Side-chain changes in a minibinder against a CopC domain

The target is a CopC domain-containing protein from Rhodobacterales.

Target sequence: MIYRVALTIFLALTSAQALAHSEKESMTPADGAILDAVPETIGLRFNDGMRLTKVEMTHAETHTEALDLGTQSGFVKEFSLPLTPMGPGMYHIEWRGLGVDGHPMNGVFSFEVK

Starting minibinder: ELYRKFSKKEIENLEDQIAVMLEDEEFFENVRKNKKREKFKKFIDDLISVLERSKKFSDKQKEKFKRMYYKEFVLNQ

The two are predicted to dock like this:
């Protein structure tokens, strides 16, 4: 009886932490997504705003390309970046930027195209 | 404290901060608003230190950043 209650509380806490982390930023395609076609763009959303300084795409662990960030002024919450289609395979995205207090930030996400 | 090692990534971040501040007044103003005054001065002092040693910036860019510092922390005292 007691261990069933503890398990329920543990699962609820784990779920809440996952939701809290996703509220700070979100990516399109989602990390770990499996797609049938190469998207024309990728999306990066930052709830507090971001000044992107670099976004690199690596395809199939062999080809790395910097994406065009366009023009930015101040901080931007949503980015839609054109993606060079490289066909099927793993797309690994690494981004760098500066937060609203000037603090450097970075992250990664990946998706696969069948 | 004077002996802090900067990784290659850390140097790139600091140089990115300098470059953006030189080109984007809105970015500079946002950082000012989001830091306490003493922390903001420390932050900019650290950027000056990196700027002085960096080969990425021209003499004109270095002079511009130093004038921004003088205007911000000497004239606005």
């Amino acid at each position: 009886m007691i261990y069933r209650v503890a398990l329920t509380i543990f699962l609820a806490l784990t779920s809440a932490q996952a939701l809290a982390h996703s509220e700070k930023e979100s990516m399109t395609p989602a990390d770990g997504a499996i797609l049938d076609a190469v998207p024309e763009t990728i999306g990066l959303r930052f709830n507090d705003g971001m000044r992107l300084t670099k976004v690199e795409m690596t395809h199939a662990e062999t080809h790395t390309e910097a994406l065009d960030l366009g023009t930015q002024s101040g901080f931007v919450k949503e980015f839609s970046l054109p993606l060079t289609p490289m066909g099927p395979g793993m797309y690994h995205i690494e981004w760098r930027g500066l937060g609203v207090d000037g603090h450097p930030m970075n992250g990664v996400f990946s998706f696969e195209v069948k | 404290e004077l002996y802090r090692k900067f990784s290659k990534k850390e140097i790139e971040n600091l140089e990115d901060q300098i470059a953006v501040m030189l080109e984007d007044e809105e970015f500079f103003e946002n950082v000012r608003k989001n830091k306490k005054r003493e922390k903001f001065k420390k932050f900019i002092d650290d950027l000056i230190s990196v700027l002085e040693r960096s080969k990425k910036f021209s003499d004109k860019q270095k002079e511009k950043f130093k004038r921004m510092y003088y205007k911000e922390f000497v004239l606005n005292q």

All structures here are computed, and every effect on binding is judged from those predictions rather than measured.

The first variant combines Q17N and F73M and is expected to help greatly. In the binder's first helix, Asn17 keeps the glutamine's contact with target Leu98 and its hydrogen bond to the Gly102 backbone, and now also rests against that glycine. Binder Asp16 gains contact with Leu98, while binder Asn34 loses a hydrogen bond to target Val100. The shorter amide may allow a closer fit, though a contribution from binder Met73, away from the interface, cannot be excluded. Both mutations enter the running best.

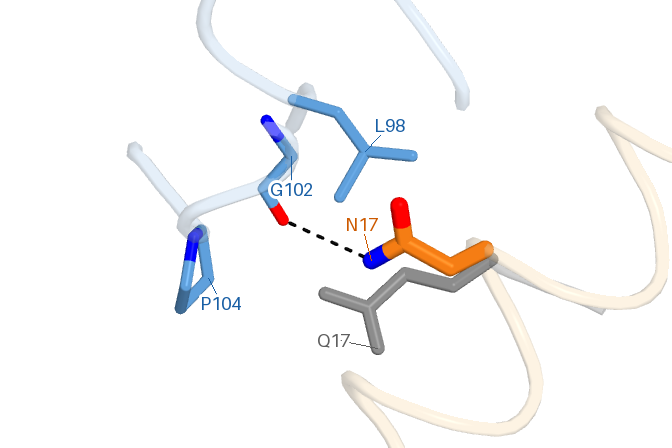
Q17N beside target Leu98, Gly102 and Pro104, with the old side chain gray, the new one orange and the target blue. Only one of the repeated predictions is pictured each time, with dashes for its possible hydrogen bonds; the text counts only contacts that most of the models share.

N30S with K66R is predicted to be helpful. In the second helix, Ser30 retains the asparagine's contact with target Phe75 and adds a hydrogen bond to the Val100 backbone. Binder Val31 now bonds to Val100, backbone to backbone, and binder Asp16 hydrogen-bonds to target Thr53. A small side chain plausibly lets the helix approach this target loop, although Arg66, which makes no lasting target contact, changes too. The running best takes both mutations.

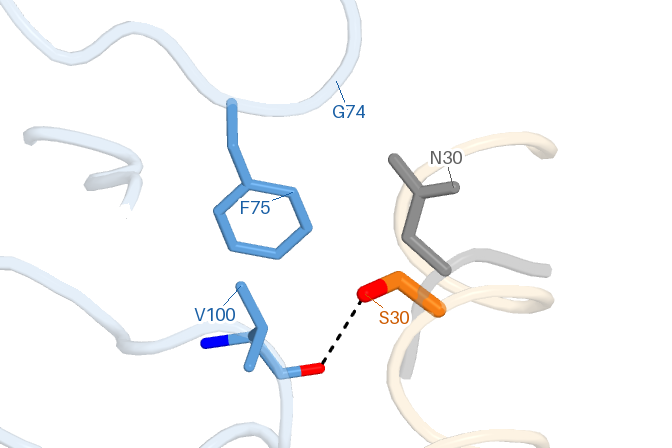
N30S near target Gly74, Phe75 and Val100.

Adding K5R and F28L is predicted to be harmless but brings no gain. Neither position engages the target steadily before or after, and the loss of contact between binder Glu26 and target Gly74 seems to cost little. The running best is unchanged.

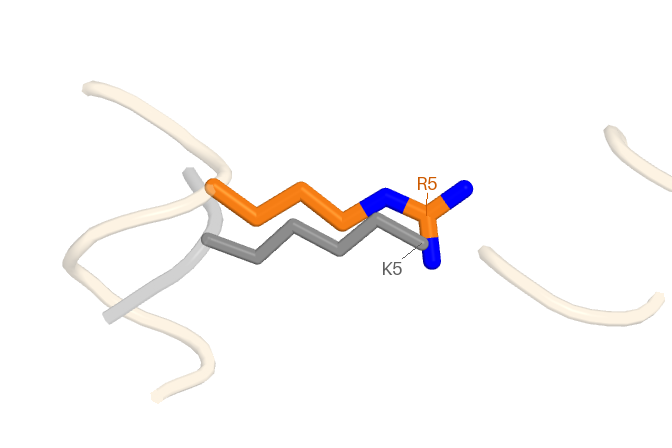
K5R, with no target residue near enough to show.

E10Q with E26H is expected to hurt badly, and the pair is dropped. Binder Glu10 has no regular target partner, but Glu26, in the second helix, hydrogen-bonds to target Ser73 and lies against Gly74. A histidine ring may imitate that flexible carboxylate poorly, but the variant cannot be placed reliably, so its own contacts are unknown.

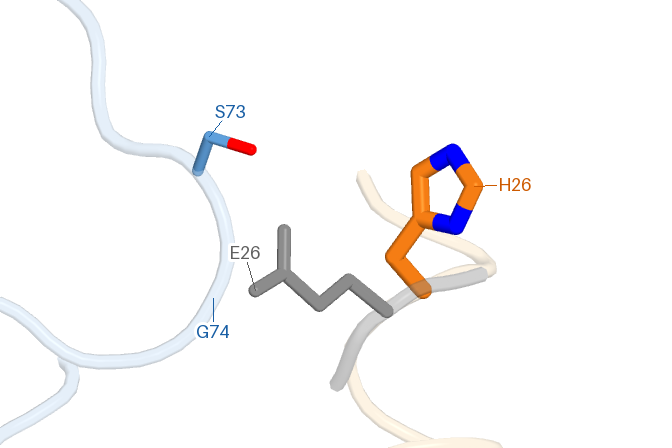
E26H beside target Ser73 and Gly74.

The pairing of N17L and S30R is predicted to be very harmful. It removes the side chains that hydrogen-bond to the target backbone at Gly102 and Val100, and no dependable binding arrangement emerges. Leucine has no polar group to offer, and arginine is probably too large for the serine's place. Asn17 and Ser30 stay.

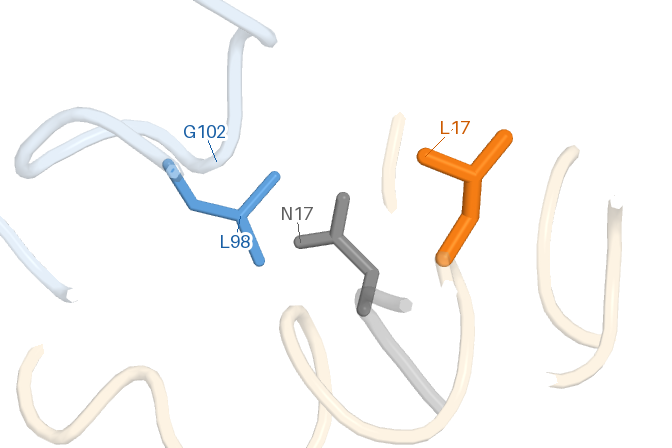
N17L near target Leu98 and Gly102, with the variant overlaid on the running best.

For I44L with E52R, the prediction is a strongly harmful effect, and neither is kept. Both lie in the binder's third helix without sustained target contact, yet the binder docks differently. The contacts do not explain this; an effect on its own fold is possible.

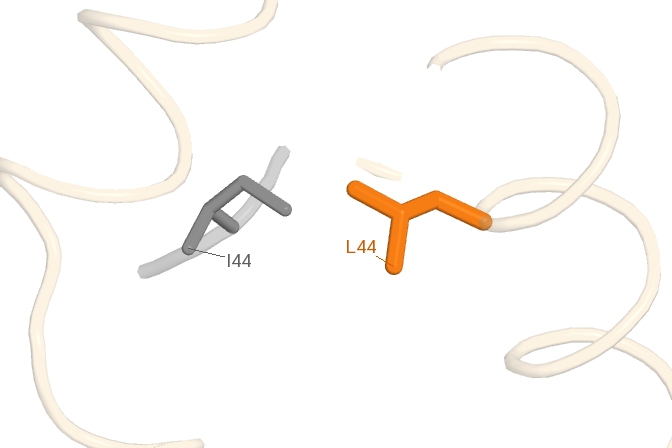
I44L with the two binders superimposed and no target residue within range.

D24E and F27S together are expected to hurt severely and are set aside. In the loop after the first helix, Glu24 preserves the aspartate's salt bridge to target Arg51 and its hydrogen bond to the Gly74 backbone, and adds a bond to Ser73, but no longer lies against Arg51. In the second helix, Phe27 spans target Arg51, Phe75 and Leu98, whereas serine reaches only Phe75. Losing that broad nonpolar surface is a likely cost.

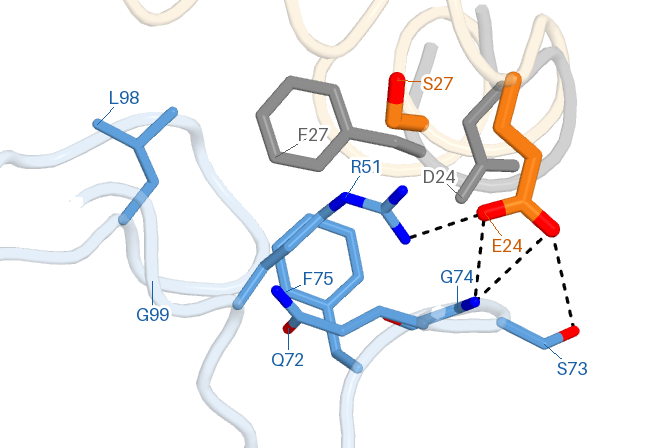
D24E and F27S among target Arg51, Ser73, Gly74, Phe75 and Leu98.

A variant with N17S and F43H is predicted to be highly harmful and is not retained. Its position on the target is uncertain. Serine may be too short to replace Asn17 against target Leu98 and Gly102. Binder Phe43, in the third helix, only grazes Gly102, so histidine there might act mainly by disturbing the binder's own packing.

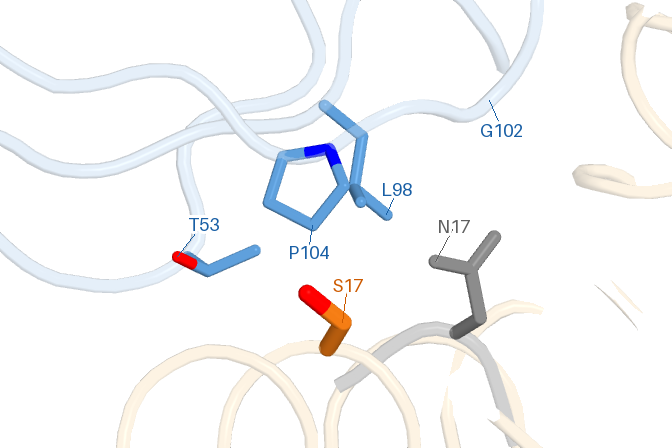
N17S near target Thr53, Leu98, Gly102 and Pro104.

E26D with K35R is expected to hurt, so Glu26 and Lys35 remain. The shorter Asp26 still hydrogen-bonds to target Ser73 but leaves Gly74. Lys35, in the loop after the second helix, lies along target Asp101 and bonds to its backbone, while arginine scarcely reaches it. Both charges are conserved, which suggests that length and shape matter too.

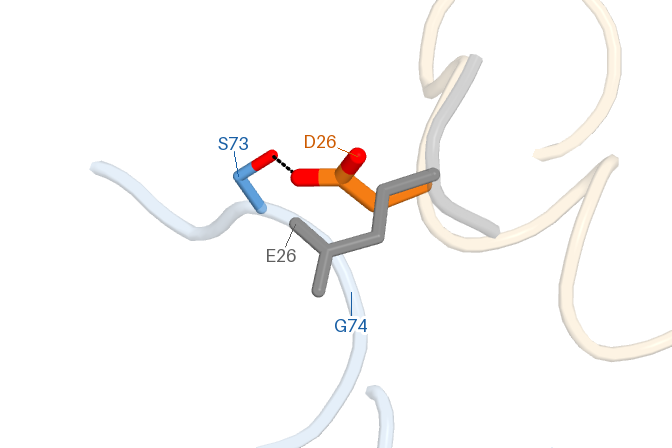
E26D beside target Ser73 and Gly74.

D16N with F27Y is predicted to do great harm and is discarded. Binder Asp16 forms a salt bridge with target Arg96, hydrogen-bonds to Thr53 and touches Leu98; neutral asparagine only brushes Thr53 and Leu98. Tyr27 keeps the phenylalanine's partners, although binder Asp24 fits less closely against target Arg51. The lost charge is the more evident explanation, but the added hydroxyl may contribute.

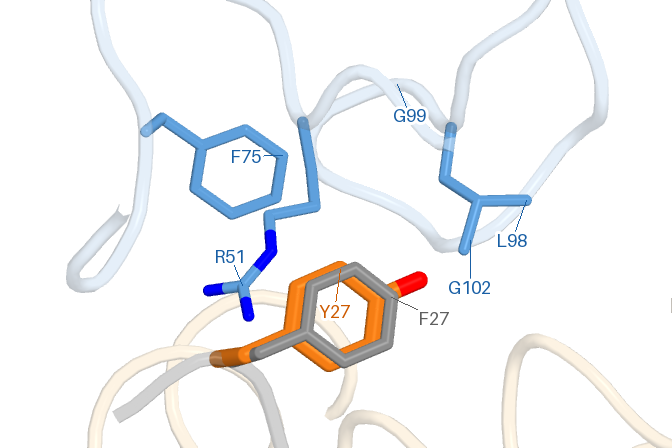
F27Y among target Arg51, Phe75 and Leu98.

The combination of D24N and S30T is expected to hurt considerably, and the running best stands. Asn24 loses the salt bridge to target Arg51 and the bond to Gly74. Thr30 touches target Phe75 and Val100 but lacks serine's hydrogen bond, and the backbone bond from binder Val31 to Val100 disappears. Removing a charge and adding a branch each appear to loosen a polar anchor.

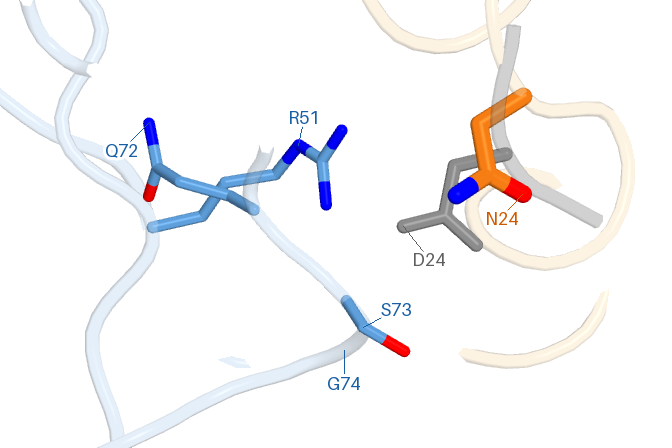
D24N near target Arg51, Gln72, Ser73 and Gly74.

S30I with K35Y is predicted to be very harmful and is not adopted. Ile30 meets target Phe75 and Val100 without a hydrogen bonding side chain, and Tyr35 trades target Asp101 for His103. The binder shifts: its Lys9 pairs with target Glu94, and its Asn13 reaches Arg96 and Met105. These gains apparently cannot offset the losses, which include the bonds from binder Asp16 to Thr53 and Asn17 to Gly102.

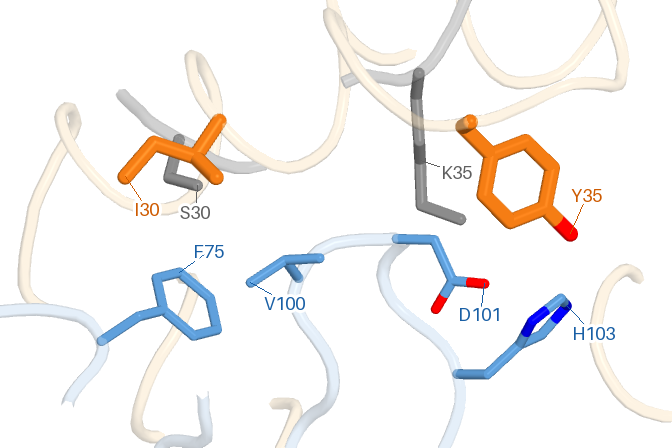
S30I and K35Y beside target Phe75, Val100, Asp101 and His103.

Introducing V31K and K35I is expected to hurt sharply, so both are dropped. Binder Val31 and Lys35 normally flank target Asp101, and without them no reliable docking is found. Moving the positive charge into the second helix evidently does not compensate, perhaps because lysine crowds the close approach to target Val100.

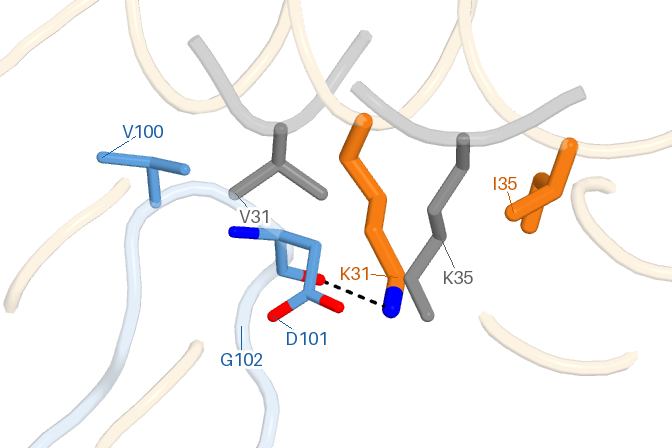
V31K and K35I near target Val100, Asp101 and Gly102.

E12Q with N17R is predicted to be strongly harmful and is left out. The binder's placement becomes unclear. Its Glu12 has only a marginal contact with target Arg96, so suspicion falls more on Arg17, a long, charged residue where a compact amide fits against target Leu98 and Gly102.

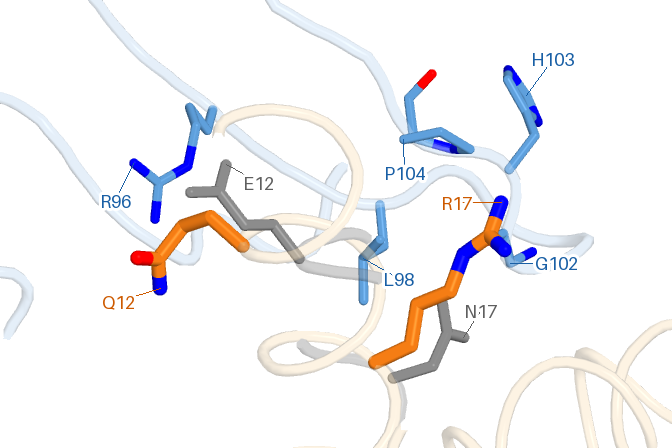
N17R and E12Q near target Arg96, Leu98, Gly102 and Pro104.

Combined, N17S and D24E are expected to hurt greatly, and neither is carried forward. Ser17 loses the bond to target Gly102 and only skims Leu98. Glu24 again keeps its salt bridge and backbone bond, but both it and binder Phe27 lose their snug contact with target Arg51. Serine seems too short and glutamate possibly too long, though their effects cannot be separated.

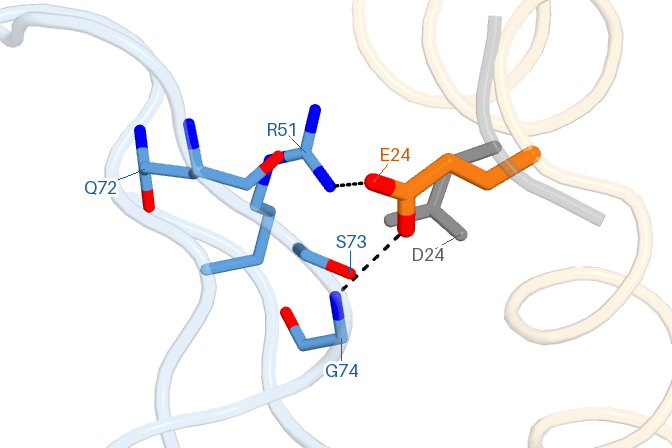
D24E near target Arg51, Gln72, Ser73 and Gly74.

N34L with F43Q is predicted to be very harmful, and the running best holds. Binder Asn34, in the second helix, rests against target Val100 and Asp101, where leucine may suit the charged neighbor poorly. Gln43 also removes an aromatic ring that may support the binder's fold. With no trustworthy complex, either could be responsible.

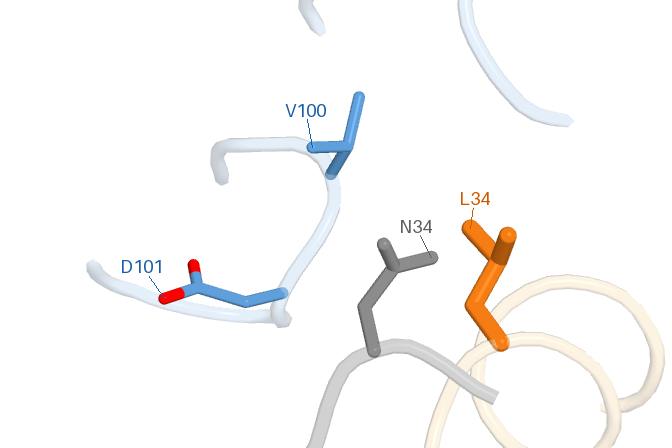
N34L beside target Val100 and Asp101.

D16M with F43V is expected to hurt severely and is rejected. Methionine cannot reproduce the aspartate's salt bridge to target Arg96 and is a poor hydrogen bonding partner for Thr53, while valine leaves less bulk at binder position 43. Again, no binding arrangement is predicted with confidence.

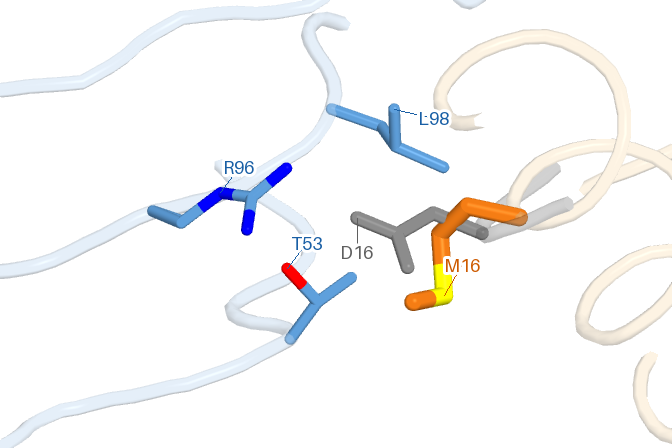
D16M near target Thr53, Arg96 and Leu98.

The best design overall carries Q17N, N30S, K66R and F73M. Its interface is confidently modelled, and it is predicted to bind much better than the starting design.

Final minibinder: ELYRKFSKKEIENLEDNIAVMLEDEEFFESVRKNKKREKFKKFIDDLISVLERSKKFSDKQKEKFRRMYYKEMVLNQ

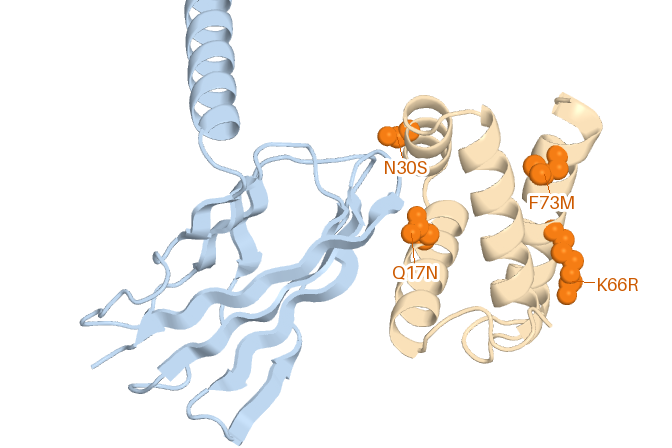
The final complex, with the target pale blue, the binder pale orange and side chains that differ from the start as orange spheres.

Against this target, the predictions favor a binder with aspartates at 16 and 24, facing target Arg96 and Arg51, and a phenylalanine at 27 that spans target Arg51, Phe75 and Leu98. They favor compact polar side chains facing the target's loop backbone: Asn17 toward Gly102 and Ser30 toward Val100. Binder Val31, Asn34 and Lys35 surround target Val100 and Asp101, and binder Glu26 engages Ser73. Binder Asn13 and Val20, never varied, add contacts with target Pro104 and Arg51.

The predictions argue against neutralizing either aspartate, shrinking residue 27, putting anything bulkier than serine at 30, or replacing Asn17 or Lys35. Even changes that preserve charge appear in poorer variants, as do changes in the third helix, especially at Phe43. Because every mutation comes with a partner, these preferences are inferences, best supported where a lost contact accompanies the predicted loss of binding.